# An antibody Fv against a YcfA family protein

The target was a YcfA family protein from an unclassified member of the Parcubacteria group, and the sequence used may represent just one domain of it.

Target sequence: MGEYANVKIKKLLNFIKRLVSHNKDLQLVQGGRHNYLVKYPFWSRPFPIPFKQRIVSKFIVKDLKEALVKDNICTEEEFDNEFK

The binder was an antibody Fv, made of a heavy and a light variable domain.

Starting Fv: VH: QVQLLESGGKLVKPGGSLRLSCAASGFTEGVLYMIWIRQAPGKGLEWISYIRRDGDRIIYADSLMGRFTISRDNAKNSLYLQMNSLRTEDTAVYYCARFFNVRDPETGNGKLQDHWGQGTLVTVSS VL: DIVMTQSPLSLPVTPGEPASISCRSSQSLLKSDGFRKLEWYLQKPGQSPQLLIYLASNRASGVPDRFSGSGSGTDFTLKISRVEAEDAGVYYCMQTRDDPRTFGGGTKVEIK

In silico complex, binder last:
Amino acid sequence: MGEYANVKIKKLLNFIKRLVSHNKDLQLVQGGRHNYLVKYPFWSRPFPIPFKQRIVSKFIVKDLKEALVKDNICTEEEFDNEFK
Amino acid sequence: QVQLLESGGKLVKPGGSLRLSCAASGFTEGVLYMIWIRQAPGKGLEWISYIRRDGDRIIYADSLMGRFTISRDNAKNSLYLQMNSLRTEDTAVYYCARFFNVRDPETGNGKLQDHWGQGTLVTVSS
Amino acid sequence: DIVMTQSPLSLPVTPGEPASISCRSSQSLLKSDGFRKLEWYLQKPGQSPQLLIYLASNRASGVPDRFSGSGSGTDFTLKISRVEAEDAGVYYCMQTRDDPRTFGGGTKVEIK
Repeated sequence: MGEYANVKIKKLLNFIKRLVSHNKDLQLVQGGRHNYLVKYPFWSRPFPIPFKQRIVSKFIVKDLKEALVKDNICTEEEFDNEFK
Repeated sequence: QVQLLESGGKLVKPGGSLRLSCAASGFTEGVLYMIWIRQAPGKGLEWISYIRRDGDRIIYADSLMGRFTISRDNAKNSLYLQMNSLRTEDTAVYYCARFFNVRDPETGNGKLQDHWGQGTLVTVSS
Repeated sequence: DIVMTQSPLSLPVTPGEPASISCRSSQSLLKSDGFRKLEWYLQKPGQSPQLLIYLASNRASGVPDRFSGSGSGTDFTLKISRVEAEDAGVYYCMQTRDDPRTFGGGTKVEIK
């Protein structure tokens, strides 16, 4: 059993939508048939989130956390209160 | 509080080399990228280079023609500009800056903030 | 390279009056991510530059709300709703759409 092993796509997207509602530089858009994209203008490329499965890979969740926390888009506590 | 200090500017002859340093104290989370710019005496601003915090993207102005190299040492919280094959037109005050995403205390959302050094004068003259 | 052209070159302003500075780019600054890649900077006399506006319309942290940025495509405007004495200096636009990044030539704002 590892951290973030059971993160549901719906919960993750709702968290991201809350961040977007308070930060006009952050965007969540559908990128393709099976991906949402998290866009931030200071990233070199959007962050893809696959939504074909109900449970998001723990590696994607950890990578998203790092990207958001590293650039102070959210705190580690805010993220972990949602998904740990 | 972040304070930046440029150093290393001095008089050099054309063709010479010089390394500028930009040291930060009070480093905080949320650093996105850092830049060098310069300003020739009595002239406007000229962008020189850009480096992301992690060093994964480095970009230079075309006018430099490969003569300058930006680098950083995260352990020393420092940014460097190596300048080679210097020309008289490189005479300028050189500024470093760091750009941060800081959270708005009212909303918790990010805004960009900048911190600058005071500049260091490079004079290229025979 | 994207050429940035500012007008006017010099702008004398009476304190309390509005000011408007224009910046035009040789190519659109709207990128495929939906953001307009334009920044505004102020350099007060004897000081380092400071960021005022990023992404065309977002105020940097600590910048008073009398500063606003607008525009689309190739035409951008910085407005100061009521100029104060501390606003004197040279204003620069800079595009961040393409590399290399490029500054405009500057607009000197003088307080009458």

Residues are numbered sequentially along each chain, without an antibody numbering scheme. Binder residues are labelled heavy or light. All structures and effects on binding described here were computed, not measured.

The site on the target consisted mostly of loops. One stretch ran from H22 through K24 and D25 to the strand residue Q27. Another, from Y40 to S44, included the nonpolar P41 and F42. A further stretch, from K70 and D71 to E78, offered charged and polar groups on helices and the loop between them.

Each trial made a swap in the baseline, meaning the best design so far, and was compared with it.

## The heavy CDR3 edge and the light-chain contacts

The first trial, heavy N109I, left predicted binding about unchanged relative to the baseline. The asparagine, in CDR3, had only grazed target H22 and N23, and the isoleucine only grazed H22. Exchanging an amide for a branched hydrocarbon probably mattered little because neither was closely engaged. The swap was not kept.

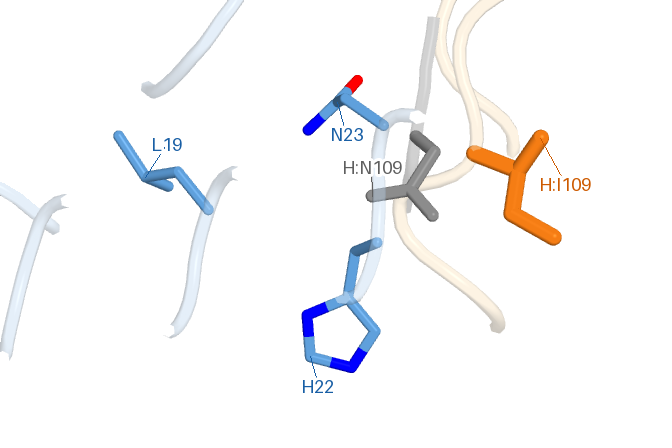
Heavy N109I near target L19, H22 and N23, with the old side chain in gray, the new one in orange and the target's residues in blue. Only one of the repeated predictions is pictured each time, with dashes for its possible hydrogen bonds; the text counts only contacts that most of the models share.

With light F35Y, engagement with the target was likely to be preserved. The phenylalanine, in CDR1, had rested against target D25, Q27 and P41. Tyrosine kept the ring contact with P41 and formed hydrogen bonds to Q27 and the backbone of D25. A polar group must give up water to make such bonds, which may explain why they brought no clear advantage. The baseline retained phenylalanine.

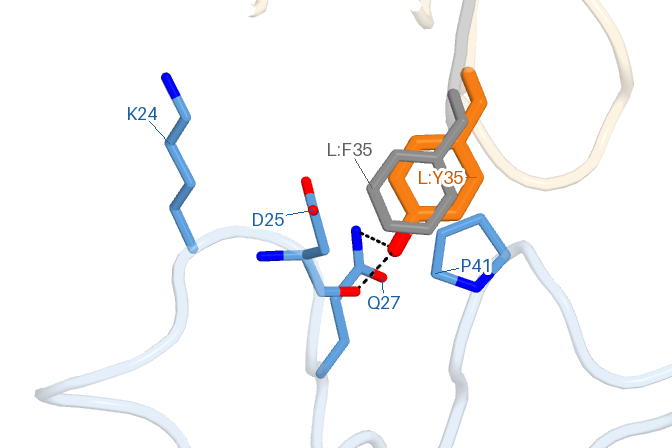
Light F35Y with target K24, D25, Q27 and P41.

Light N58R was expected to improve binding greatly. The asparagine, in CDR2, had hydrogen-bonded to target K24 and D25 while lying against K24. Arginine still lay against K24, but now made a salt bridge with D25. Its long side chain can run alongside a lysine and still present a positive charge to a neighbouring carboxylate, and this pairing was the likely source of the gain. The variant became the baseline.

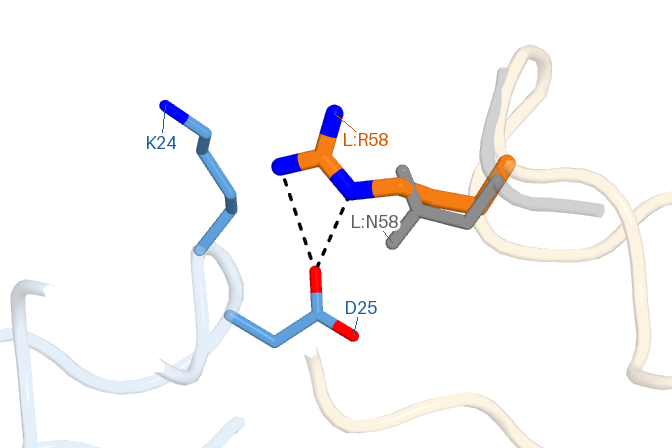
Light N58R with target K24 and D25.

The predicted outcome of light Y54L was a loss of binding. This framework tyrosine had served both a polar and a nonpolar partner, hydrogen-bonding to target D25 and packing against F42. Leucine, shorter and without a hydroxyl, scarcely reached either. Elsewhere, heavy D54 gained a salt bridge with target K70, while heavy G30 lost its backbone hydrogen bond to that residue. The aromatic ring's reach appeared to matter, and tyrosine stayed.

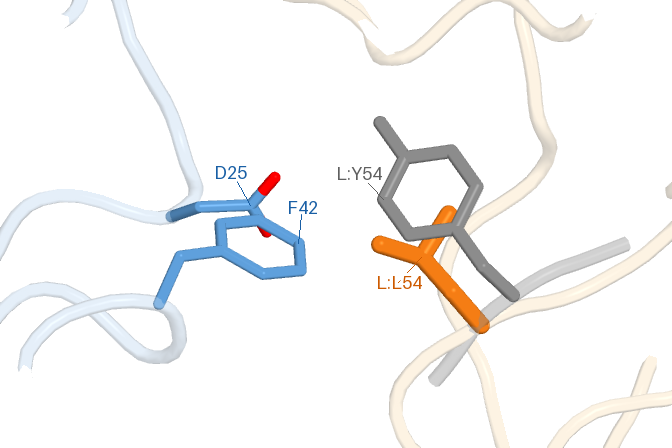
Light Y54L with target D25 and F42.

## Heavy CDR1 and the flanks of the site

In the heavy L32K variant, interaction with the target was predicted to be strongly disfavoured. The leucine, in CDR1, had been seated against target F42 and D71. With lysine, the complex could not be modelled with confidence, so no new contacts could be assigned. A lysine near D71 might seem attractive, but placing a charge against the F42 ring could have cost more than any ion pair returned. The swap was discarded.

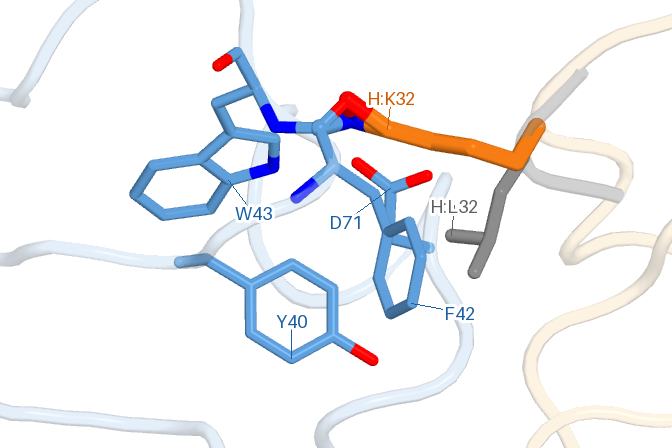
Heavy L32K with target Y40, F42, W43 and D71.

For heavy N109L, predicted binding was much the same as in the baseline. The asparagine had been at the fringe of target H22 and K24. Leucine settled against H22, and light L55 picked up a contact with target D25. As with isoleucine, a nonpolar side chain was tolerated at this position without apparent reward, even though this one made closer contact. The baseline did not change.

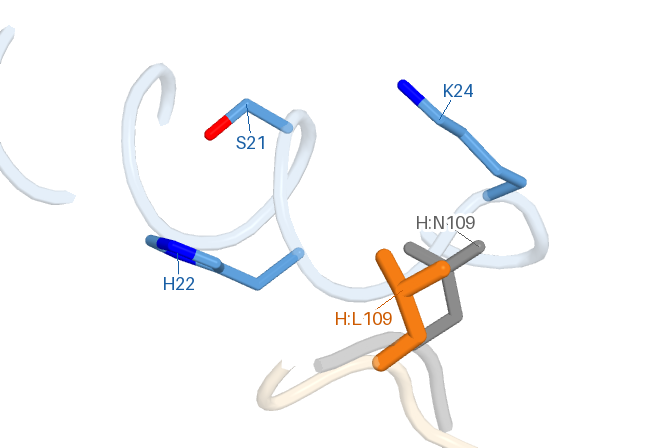
Heavy N109L with target S21, H22 and K24.

If the binder took on light R58P, its engagement with the target was likely to be impaired. Arginine's packing against target K24 and its salt bridge with D25 both disappeared, and proline made no consistent contact in their place. Heavy D54 gained a salt bridge with target K70, but this evidently did not compensate. Proline also restricts the backbone, yet the results with asparagine, arginine and proline together suggested a preference for a long, positive side chain. Arginine was retained.

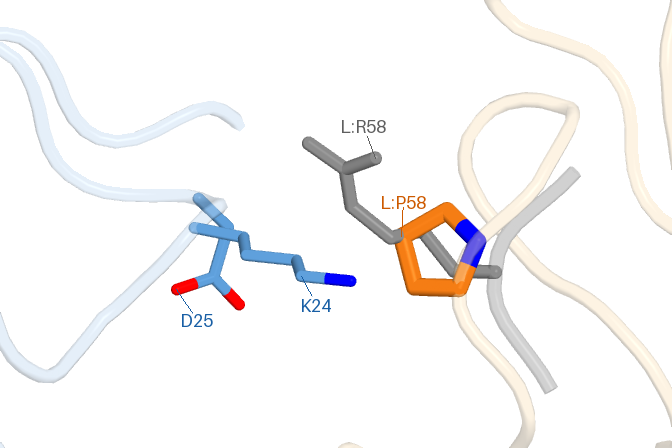
Light R58P with target K24 and D25.

Heavy L32I was expected to weaken binding. Isoleucine kept leucine's contacts with target F42 and D71 and also reached Y40, while heavy R52 gained a salt bridge with D71. However, the backbone hydrogen bond between heavy G30 and target K70 was lost. Isoleucine branches closer to the backbone than leucine and may have shifted the CDR1 loop. Taken with the lysine result, this suggested that the position needed a particular shape as well as nonpolar character. Leucine stayed.

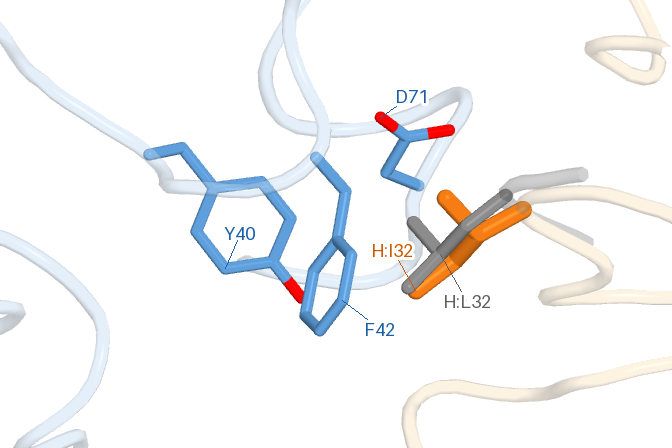
Heavy L32I with target Y40, F42 and D71.

## Heavy CDR1 beside K70 and F42

The computed outcome of heavy G30S was a loss of binding. The glycine had approached closely enough for a hydrogen bond between its own backbone and that of target K70. Serine lost this bond and only brushed K70. Even a small side chain seemed to disturb the arrangement, and the swap was dropped.

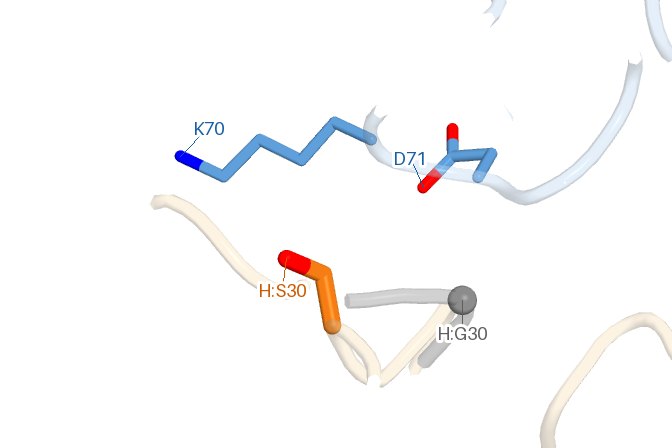
Heavy G30S with target K70 and D71, shown with the old binder laid onto the new pose.

With heavy G30K, the modelled interaction was disfavoured. Lysine packed against target K70, but the backbone hydrogen bond was again absent. Repulsion between the lysines might have contributed, although it could not account for the loss with uncharged serine. Glycine remained in the baseline.

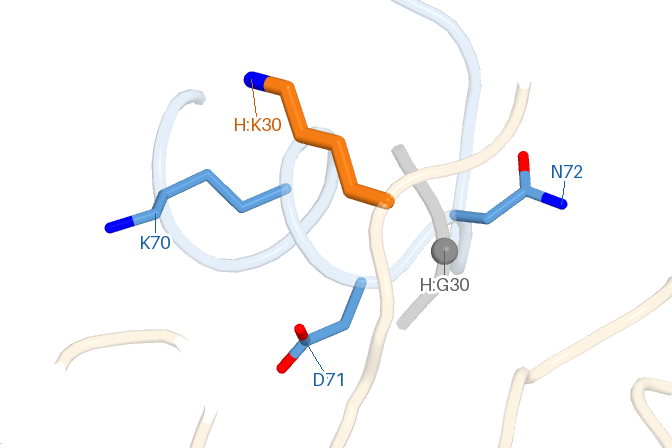
Heavy G30K with target K70, D71 and N72.

Heavy G30L weakened predicted binding relative to the baseline. Leucine also lay against target K70 at the expense of the backbone bond. Small polar, charged and nonpolar replacements had thus all given up the same interaction. The simplest inference was that this spot required glycine itself, either because it leaves room for a close approach or because it adopts backbone angles that other residues resist. This swap too was set aside.

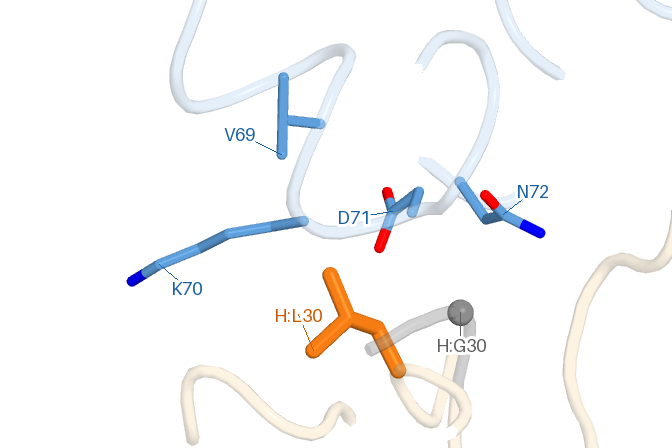
Heavy G30L with target V69, K70, D71 and N72.

With heavy Y33L, engagement with the target was likely to be maintained. The tyrosine had packed against target F42, whereas leucine made only glancing contact. The contacts alone did not explain why this cost so little. Light Y54 also lay against F42 and had not tolerated leucine, so aromatic residues around the same target ring need not be equally important. The baseline kept tyrosine.

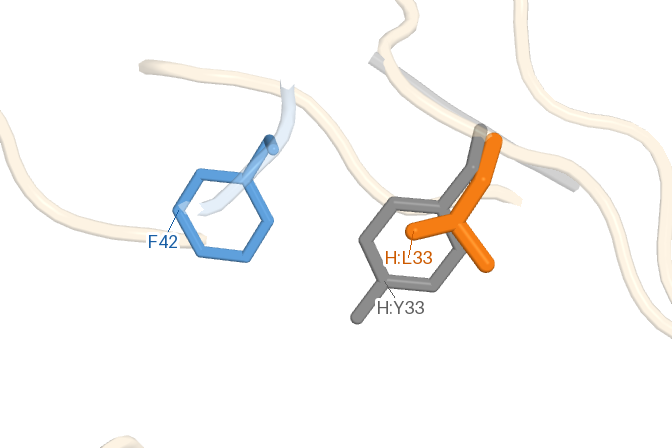
Heavy Y33L with target F42.

## Heavy CDR3 beside H22, N23 and F42

Heavy G110T was expected to improve binding. The glycine had only skimmed target H22 and N23, while threonine formed a hydrogen bond to N23. Heavy N101 lost a hydrogen bond to the backbone of target N72, but the overall balance was favourable. A short hydroxyl side chain suits an asparagine amide, and threonine may also have steadied the loop. Unlike heavy G30, this glycine had no backbone bond with the target to lose. The swap joined light N58R in the baseline.

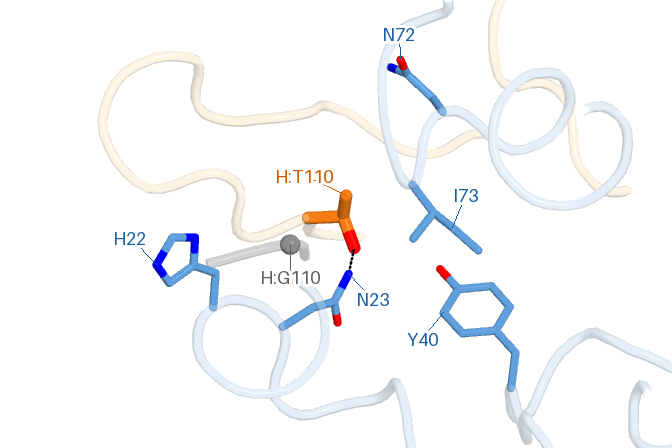
Heavy G110T with target H22, N23, Y40, N72 and I73.

The predicted outcome of heavy G108L was no real change in binding. The glycine had been in marginal contact with target H22, N23 and I73, and leucine packed against H22. Meanwhile, heavy R103 lost its packing against target N72, light R58 lost its packing against K24, and light D33 lost its backbone hydrogen bond to Q27. These losses may have offset the new contact, or packing on H22 may simply have been worth little, as heavy N109L had suggested. The swap was not carried forward.

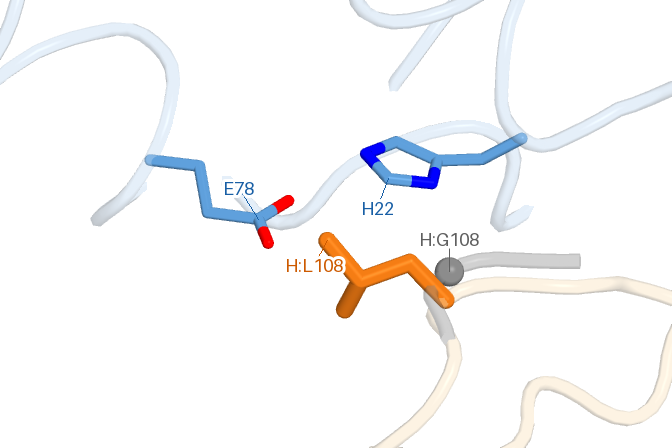
Heavy G108L with target H22 and E78.

In the heavy N109P variant, the modelled interaction was strongly disfavoured. Asparagine had only lightly touched target H22, N23 and K24, and proline lightly touched H22. Light D33 also lost its backbone hydrogen bond to target Q27, but these changes hardly explained so large a drop. Since isoleucine and leucine had been tolerated here in earlier baselines, the likelier cause was proline's constrained backbone, which could have distorted CDR3 next to heavy T110. Asparagine stayed.

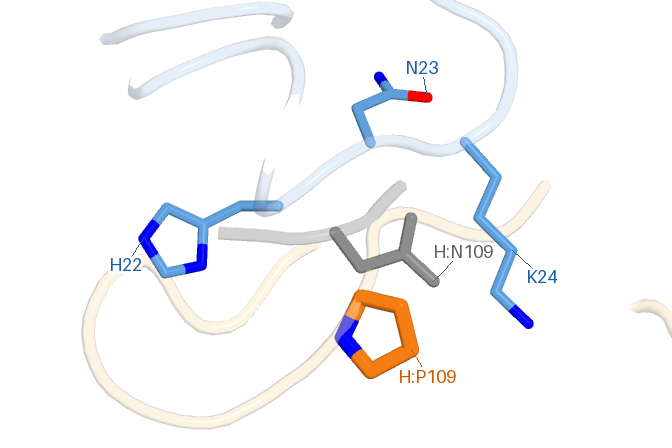
Heavy N109P with target H22, N23 and K24.

Heavy L112I improved predicted binding relative to the baseline. Both residues packed against target F42, so the contacts did not reveal the reason. Isoleucine may have fitted the ring more closely or better supported the CDR3 conformation. The same exchange had been unfavourable at heavy L32, which showed how much the choice between these isomers can depend on the surroundings. The swap was kept.

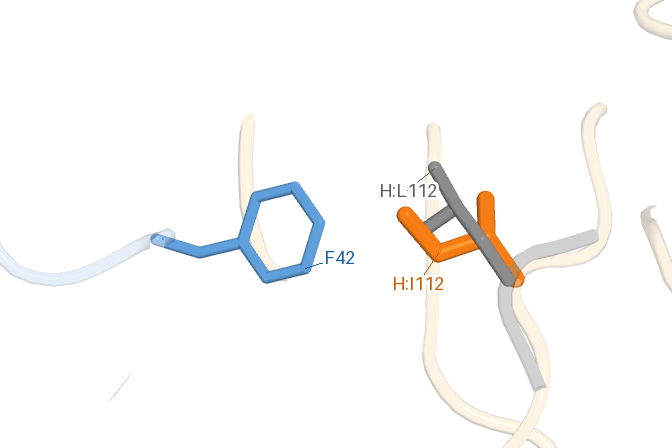
Heavy L112I with target F42.

## The assembled interface

The best design combined light N58R, heavy G110T and heavy L112I. It was predicted to bind far better than the starting Fv, and its interface was modelled with confidence.

Final Fv: VH: QVQLLESGGKLVKPGGSLRLSCAASGFTEGVLYMIWIRQAPGKGLEWISYIRRDGDRIIYADSLMGRFTISRDNAKNSLYLQMNSLRTEDTAVYYCARFFNVRDPETGNTKIQDHWGQGTLVTVSS VL: DIVMTQSPLSLPVTPGEPASISCRSSQSLLKSDGFRKLEWYLQKPGQSPQLLIYLASRRASGVPDRFSGSGSGTDFTLKISRVEAEDAGVYYCMQTRDDPRTFGGGTKVEIK

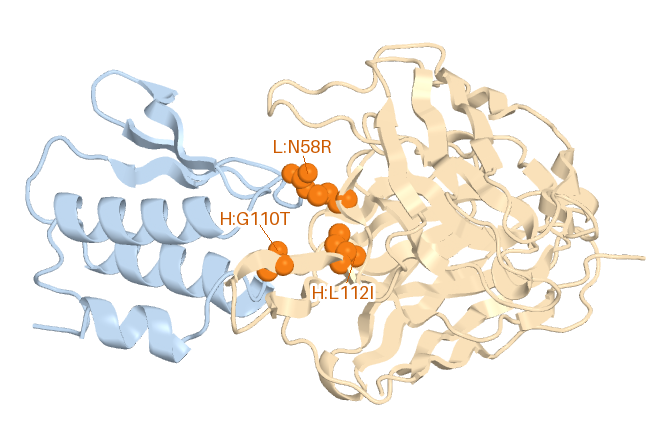
The whole final complex, with the target in pale blue, the binder in pale orange and the side chains that differ from the start as orange spheres.

## What the target asks of a binder

The predictions favoured a nonpolar surround for target F42, with leucine at heavy 32, isoleucine at heavy 112 and tyrosine at light 54. Heavy Y33 also touched this ring but could give way to leucine. Nearby, either phenylalanine or tyrosine at light 35 served against target P41.

Around that core, the predictions favoured specific polar partners: arginine at light 58 for target D25, which brought the largest gain, threonine at heavy 110 for N23, and glycine at heavy 30 for the backbone of K70. The final model also paired heavy R53 with target D71 and heavy R103 with E78, and placed heavy N101 in hydrogen bonds with Y40, D71 and N72. Those binder positions were never varied, so their importance remained untested.

The predictions argued against adding a side chain at heavy 30, putting lysine or isoleucine at heavy 32, shortening light Y54 to leucine, or placing proline at light 58 or heavy 109. Extra nonpolar bulk toward target H22 was tolerated but brought no predicted benefit.